Reading a nanobody interface on a DUF1330 protein

A glutamate projects from a strand of the target, a DUF1330 domain-containing protein, amid a patch of helix, strands and loops that also carries several arginines. Here we compare a ranked series of nanobody variants against that patch. Structures and outcomes alike are computed, not measured: each replacement's effect is inferred from how a prediction model rates the interface.

Target sequence: MPAYLYGNIEVTRPDLYEEYRREVPALIAAHGGRYLVRGGAVSVLEGSGVPQRQVILEFPDMAHLQAFYTSPDYQRLVKIRQSASTGTLLAIEGC

Starting nanobody: QVQLQESGGGLVQPGGSLRLSCAASGFILNLYGMSWVRQAPGEGREWVSSITSVGGRTYYADSVKGRFTIARDNVKNTLYLLMDSLKSDDTAVYYCARENDIDGYDSWGQGTQVTVSS

Co-folded model of the target and the binder:
Amino acid sequence: MPAYLYGNIEVTRPDLYEEYRREVPALIAAHGGRYLVRGGAVSVLEGSGVPQRQVILEFPDMAHLQAFYTSPDYQRLVKIRQSASTGTLLAIEGC
Amino acid sequence: QVQLQESGGGLVQPGGSLRLSCAASGFILNLYGMSWVRQAPGEGREWVSSITSVGGRTYYADSVKGRFTIARDNVKNTLYLLMDSLKSDDTAVYYCARENDIDGYDSWGQGTQVTVSS
Repeated sequence: MPAYLYGNIEVTRPDLYEEYRREVPALIAAHGGRYLVRGGAVSVLEGSGVPQRQVILEFPDMAHLQAFYTSPDYQRLVKIRQSASTGTLLAIEGC
Repeated sequence: QVQLQESGGGLVQPGGSLRLSCAASGFILNLYGMSWVRQAPGEGREWVSSITSVGGRTYYADSVKGRFTIARDNVKNTLYLLMDSLKSDDTAVYYCARENDIDGYDSWGQGTQVTVSS
């Protein structure tokens, strides 16, 4: 079953975020992941939430997603991302 | 076609004020994060301020915090930068730019010159 990493991210320091933005795609690909949504325009159809930057990644399964998230290379990038943004990341099992 | 056109720059004395405008066409402004970025002569680009998409939260570089205000008018599809208490260090070409996760910014205006001198 595929697994999905969902991110609702608000970039607070675009200057600092630049390193994360540039480096993370190669690491995602190295773990078998791919972008389905990367900061695409958002229209709210229902609800009162205020969406920011939406990211959806697809991985072959939850094991690949977890290996990516816990990898030392990604954990270094997490520190950069968290210094330059706020938001929520979720790991979601697909059908 | 995405287009951004800045205006409102000029010559101003230290302590003065200016309002920059960035007219957007070819897209709905409030669906995208937007930034003001400046470039002084002989220097690289410096991020100045950003406003997020729907919801409109604003962020500022430390060098301009408390002096500059980013805003937008969704009816006019126009982004603004209100600059108060201008200093000589604020002299630069000011660009508006549309944010994009792949390139950082995927559309830029031509820029408007701000010159602060006594």

Numbering runs sequentially along each chain, without an antibody scheme. In the starting model, the binder's CDR2 meets target Glu10, Thr12 and Gln52, its CDR3 reaches target Arg21, Arg38 and Arg53, and its framework Trp47 rests against target Arg13 and Pro14. Each trial alters the current lead, initially this nanobody, and is judged against it. Only improvements carry forward.

What does p.Tyr59Phe/p.Ile102Leu do? The predicted effect is strongly negative. Binder Tyr59 hydrogen-bonds to target Glu10, while binder Ile102 lies against target Arg38. The variant cannot be placed reliably. Losing the tyrosine hydroxyl is a plausible cause, but leucine's different branching may also matter.

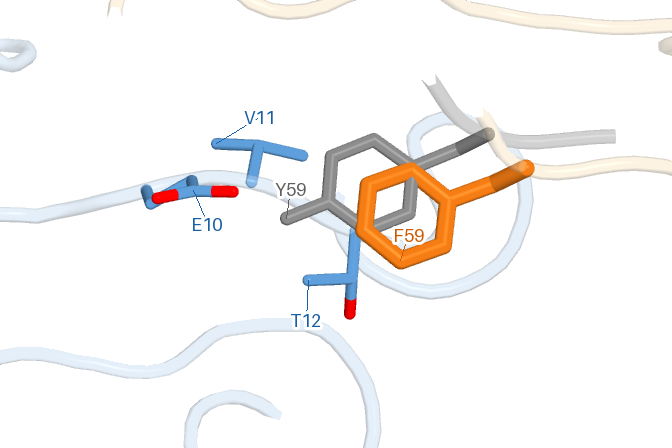
The p.Tyr59Phe replacement, old side chain gray and new orange, with target Glu10, Val11 and Thr12 in blue. Only one of the repeated predictions is pictured each time, with dashes for its possible hydrogen bonds; only those that persist from model to model count as bonds in the text.

How does p.Gly104Trp fare? It is expected to be a weaker binder. Binder Gly104 only grazes target Arg21, and with tryptophan no dependable arrangement emerges. The loop may need glycine's small size or flexibility.

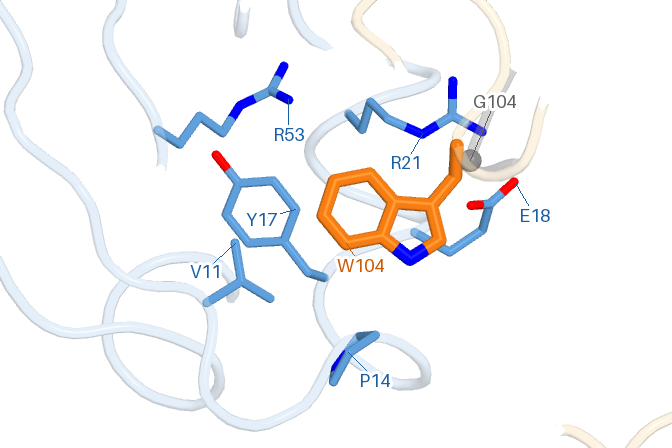
The p.Gly104Trp replacement near target Tyr17, Glu18 and Arg21.

What follows from p.Gly33Gln/p.Asp103Leu? The predicted effect is strongly positive, and this becomes the current lead. Binder Gly33 has no steady partner, whereas glutamine reaches the backbone of target Val11 with a hydrogen bond. Binder position 103 skims target Arg21 before and after. Elsewhere, binder Glu99 gains contact with target Pro14, and binder Tyr32 leaves target Ala41. The new bond is an attractive explanation, though neither replacement is tested alone.

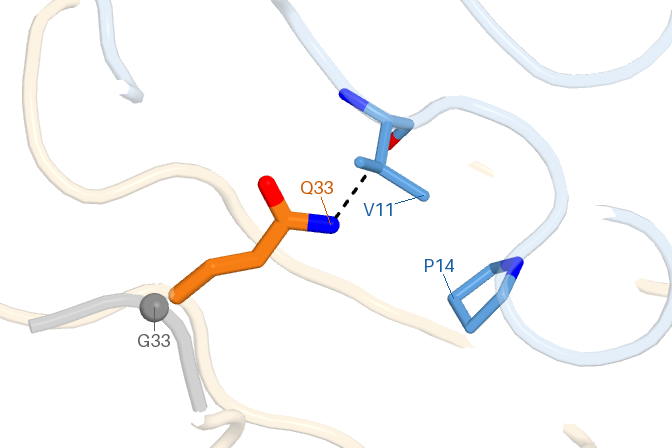
The p.Gly33Gln replacement beside target Val11 and Pro14.

What about p.Thr52Glu/p.Ser53Phe? A much weaker binder is expected. Binder Thr52 sits against target Glu10 and Gln52, and binder Ser53 hydrogen-bonds to that glutamine. The variant's placement is uncertain. An acid beside target Glu10 could be repelled, and phenylalanine trades a small polar group for a bulky ring.

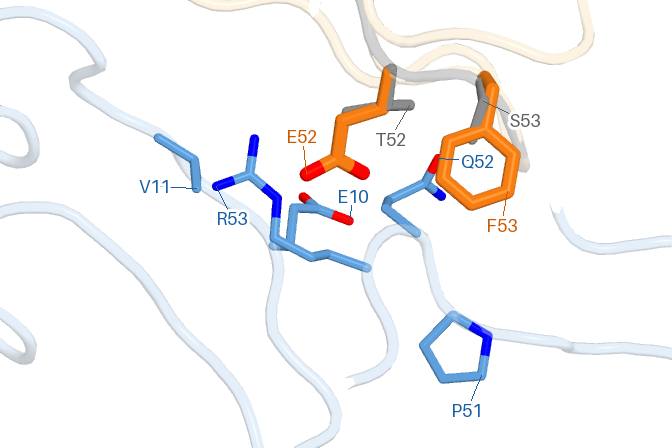
The p.Thr52Glu/p.Ser53Phe variant laid onto the earlier pose, with target Glu10, Pro51 and Gln52.

Where does p.Ser35Phe/p.Arg57Leu/p.Tyr105Trp take the design? Its predicted effect is strongly negative. Leucine cannot keep the salt bridge from binder Arg57 to target Glu10, and binder positions 35 and 105, both just brushing target Pro14, grow larger. With no trustworthy model of the complex, lost charge and crowding both remain possible causes.

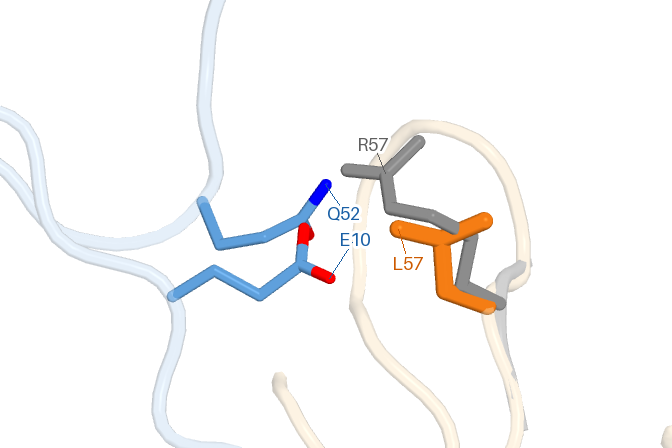
The p.Arg57Leu replacement laid onto the earlier pose, near target Glu10 and Gln52.

How does p.Arg57His/p.Glu99Ile compare? It is expected to be a weaker binder. Binder His57 offers target Glu10 a hydrogen bond in place of a salt bridge. Binder Ile99 still touches target Pro14 but gives up the salt bridge to target Arg53. Since the packing survives, the missing charge pairs probably account for the decline.

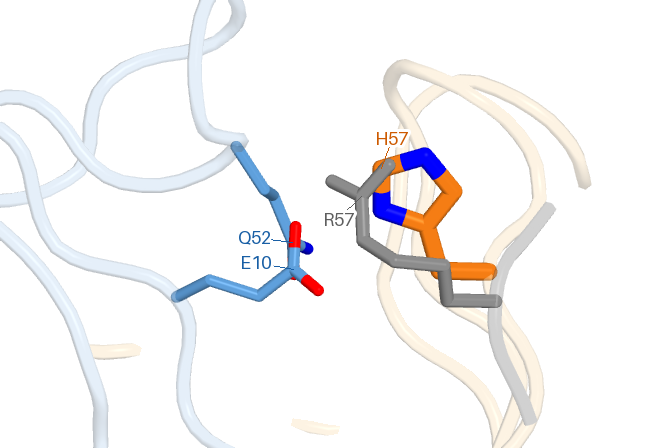
The p.Arg57His replacement with target Glu10 and Gln52.

What happens with p.Ser53Asp/p.Tyr105Asn? The predicted effect is negative, and large. Binder Ser53 hydrogen-bonds to target Gln52, while binder Tyr105 hardly reaches target Pro14. The variant has no reliable placement. Aspartate normally cannot donate a hydrogen bond as serine can, though removing the tyrosine ring might also unsettle CDR3.

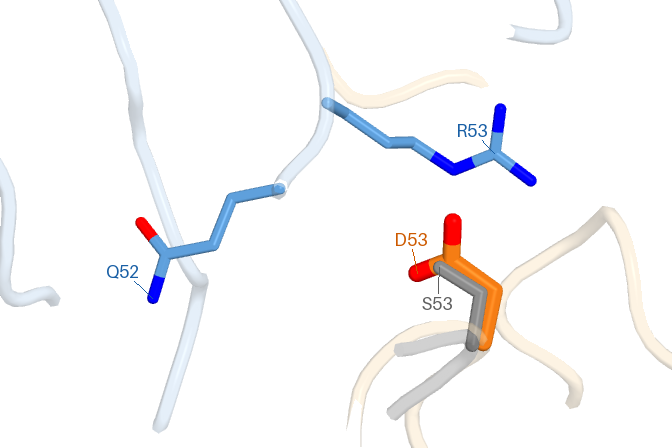
The p.Ser53Asp replacement beside target Gln52 and Arg53.

What does the charge reversal p.Glu99Arg bring? A weaker binder is expected. The arginine keeps contact with target Pro14 and pairs with target Glu18, but forfeits the bridge to target Arg53 and lies close to target Arg21, a like charge. Binder Asp101 also loses its bridge to target Arg38. An acid appears to suit these surroundings better.

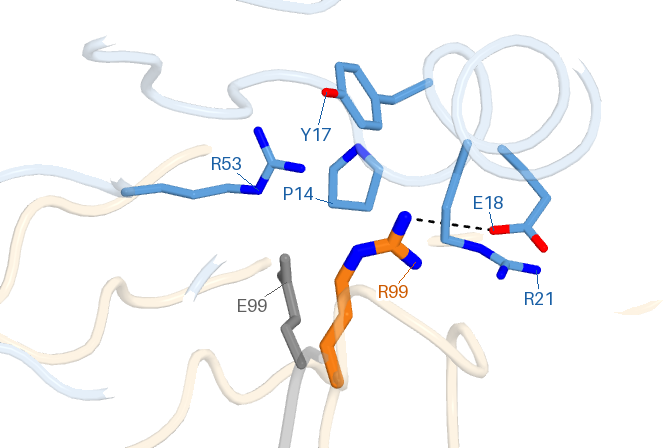
The p.Glu99Arg replacement among target Pro14, Glu18, Arg21 and Arg53.

And p.Tyr59Asn/p.Asp101Trp? Here the predicted effect is strongly negative. Binder Asn59 retains target Thr12 but loses target Glu10. Binder Trp101 spreads over a broader surface, including target Ile9, Tyr17 and Val55, yet lacks aspartate's salt bridges to target Arg38 and Arg53. Added packing seemingly fails to repay the lost polar bonds.

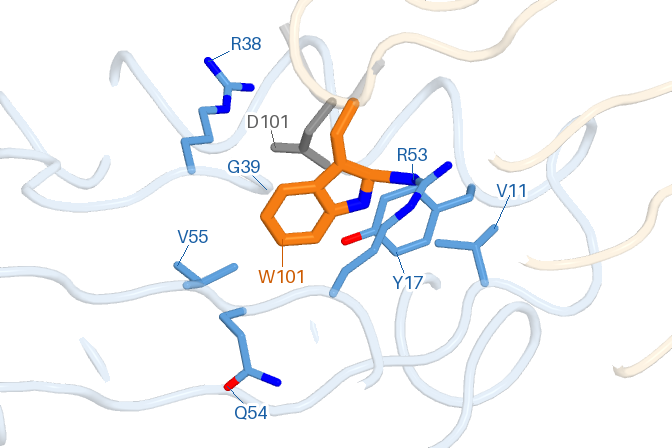
The p.Asp101Trp replacement with target Tyr17, Arg38, Arg53 and Val55.

What comes of p.Tyr59Phe/p.Ile102Val/p.Gly104Tyr? The variant is expected to be a much weaker binder. Binder Phe59 loses the hydrogen bond to target Glu10. Binder Val102 leaves target Arg38 for Val11, Pro14, Tyr17 and Arg53, and binder Tyr104 leans on target Arg21. The nanobody shifts, breaking the bond from its Gln33 to target Val11, so the new contacts may come at the expense of better ones.

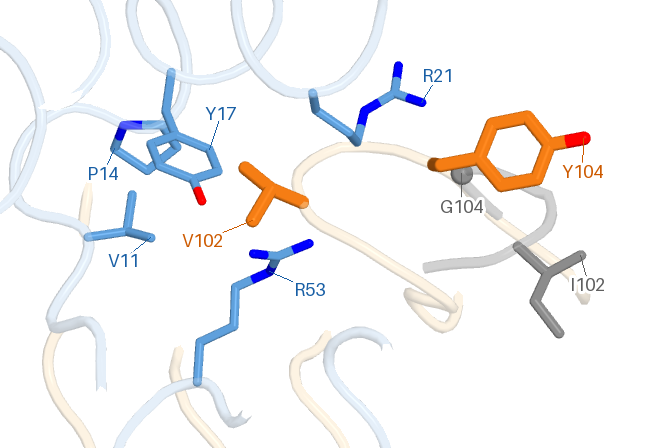
The p.Ile102Val/p.Gly104Tyr replacements, with the old binder laid onto the new pose, near target Pro14, Tyr17 and Arg21.

How does p.Thr52Val perform? The predicted effect is positive, making this the current lead. Valine resembles threonine in shape, with a methyl for the hydroxyl. It stays against target Glu10 and loses contact with target Gln52, while binder Val54 gains target Gly49. A subtle resettling of CDR2 may be responsible, but the contacts do not settle the matter.

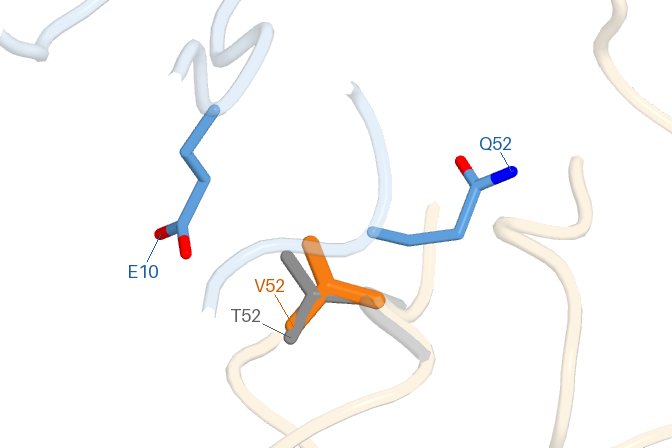
The p.Thr52Val replacement next to target Glu10 and Gln52.

What is the effect of p.Leu31Ile/p.Tyr105His? It is predicted to be strongly negative. Binder position 31 exchanges a glancing touch on target Gln52 for contact with target Ala41, and binder position 105 loses its faint contact with target Pro14. Binder Val54 also lets go of target Gly49 and Val50, and binder Glu99 of target Pro14. These indirect losses may matter more than the local changes.

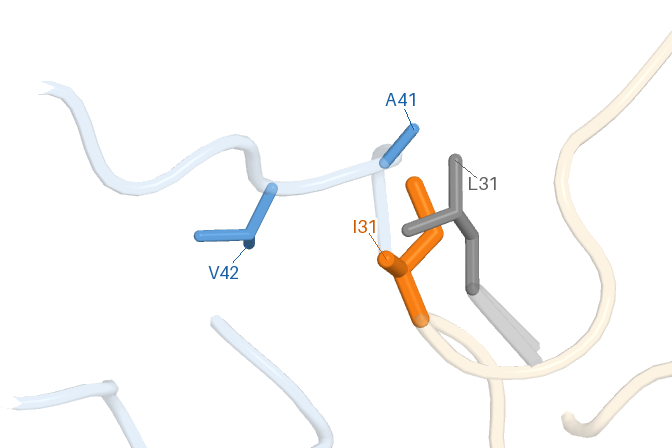
The p.Leu31Ile replacement near target Ala41 and Val42.

What does p.Tyr59Gln do? It is expected to give a much weaker binder. Binder Tyr59 hydrogen-bonds to target Glu10 and lies against both it and target Thr12; with glutamine, the complex is no longer modelled with confidence. Glutamine can form hydrogen bonds too, so this single replacement suggests that the ring's reach and rigidity count.

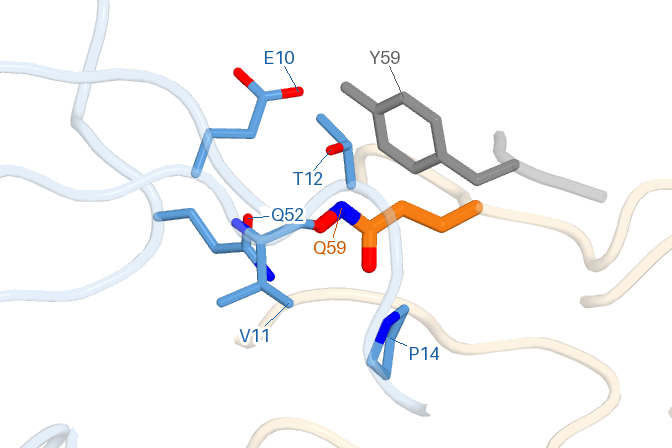
The p.Tyr59Gln replacement with target Glu10, Thr12 and Pro14.

How about p.Ile102Arg/p.Leu103Thr/p.Gly104Phe? A large negative effect is predicted. Binder Arg102 loses isoleucine's contact with target Arg38 and its backbone hydrogen bond to target Arg21, which binder position 103 still only skims. Binder Phe104 gains target Pro14 and Glu18, while binder Val54 loses target Gly49. A positive charge among arginines may be unwelcome, as may bulk in place of glycine.

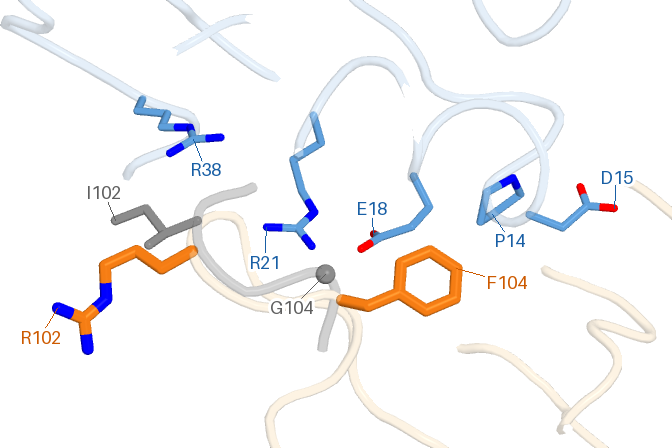
The p.Ile102Arg/p.Gly104Phe replacements with target Pro14, Glu18, Arg21 and Arg38.

Where does p.Val52Thr/p.Asp101Arg/p.Tyr105Phe land? It is expected to be a much weaker binder. Binder Asp101 bridges to target Arg38 and Arg53, which an arginine would likely repel. The variant cannot be positioned with any certainty, however, and the changes beside target Glu10 and Pro14 could share the blame.

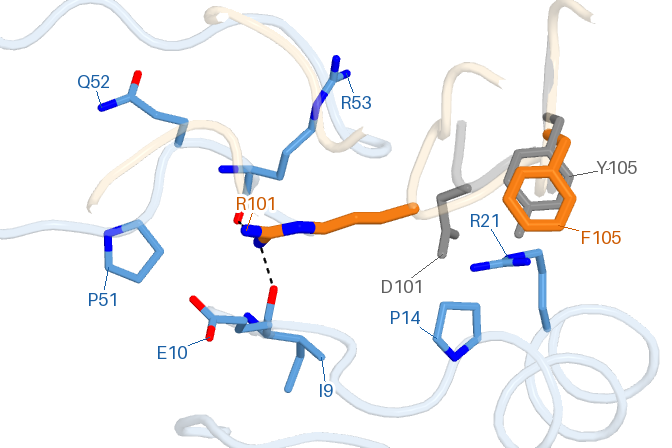
The p.Asp101Arg/p.Tyr105Phe replacements with target Pro14, Arg21 and Arg53.

What results from p.Val52Thr/p.Val54Tyr/p.Gly55Asn? It is expected to be a stronger binder and becomes the current lead. Where binder Val54 touches target Gly49 and Val50, tyrosine rests on target Val44 and hydrogen-bonds to the backbone of target Val42. Binder Asn55 takes up target Val50, whereas glycine has no steady partner, and binder Thr52 stays against target Glu10. Binder Tyr32 regains target Ala41, and binder Ser53 a backbone hydrogen bond with target Gln52. Wider coverage of the target's loops may explain the gain, which belongs to the replacements jointly.

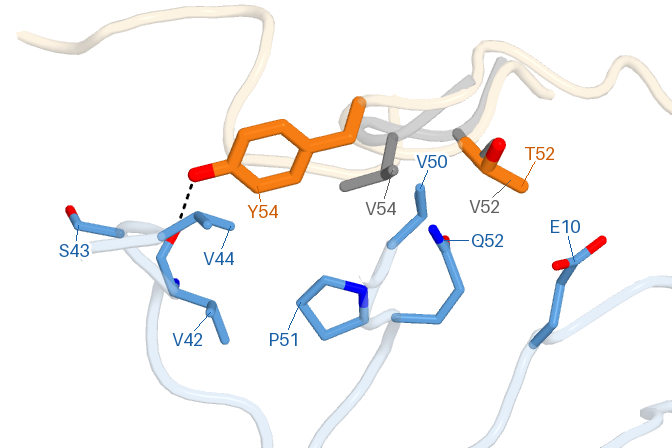
The p.Val52Thr/p.Val54Tyr replacements with target Glu10, Val42, Val44 and Val50.

This design is the best overall. It differs from the start by p.Gly33Gln/p.Val54Tyr/p.Gly55Asn/p.Asp103Leu, has a confidently modelled interface, and is expected to be a much stronger binder than the starting nanobody.

Final sequence: QVQLQESGGGLVQPGGSLRLSCAASGFILNLYQMSWVRQAPGEGREWVSSITSYNGRTYYADSVKGRFTIARDNVKNTLYLLMDSLKSDDTAVYYCARENDILGYDSWGQGTQVTVSS

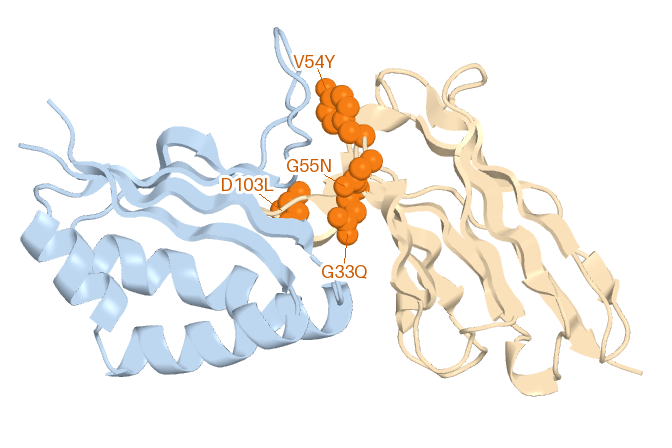
The whole final complex, target pale blue and binder pale orange, with side chains that differ from the start as orange spheres.

The predictions favor a binder that matches this target's charges. Acids at binder positions 99 and 101 answer target Arg53, with Asp101 also engaging target Arg38 and binder Ile102 alongside. Binder Arg57 and Tyr59 hold target Glu10 through a positive charge and a ring-mounted hydroxyl, while binder Trp47 covers target Arg13 to Asp15.

Around that core, the favored binder has Gln33 and Tyr54 reaching target backbone, Asn55 against target Val50, a small branched residue at 52, and Ser53 bonding to target Gln52, although most of these are judged only in combination. The predictions disfavor arginine in the part of CDR3 facing the target's arginines, large rings at binder position 104, and extra packing bought by surrendering salt bridges. Every variant replacing binder Tyr105 also fares much worse, always alongside other changes, so keeping it is the cautious choice.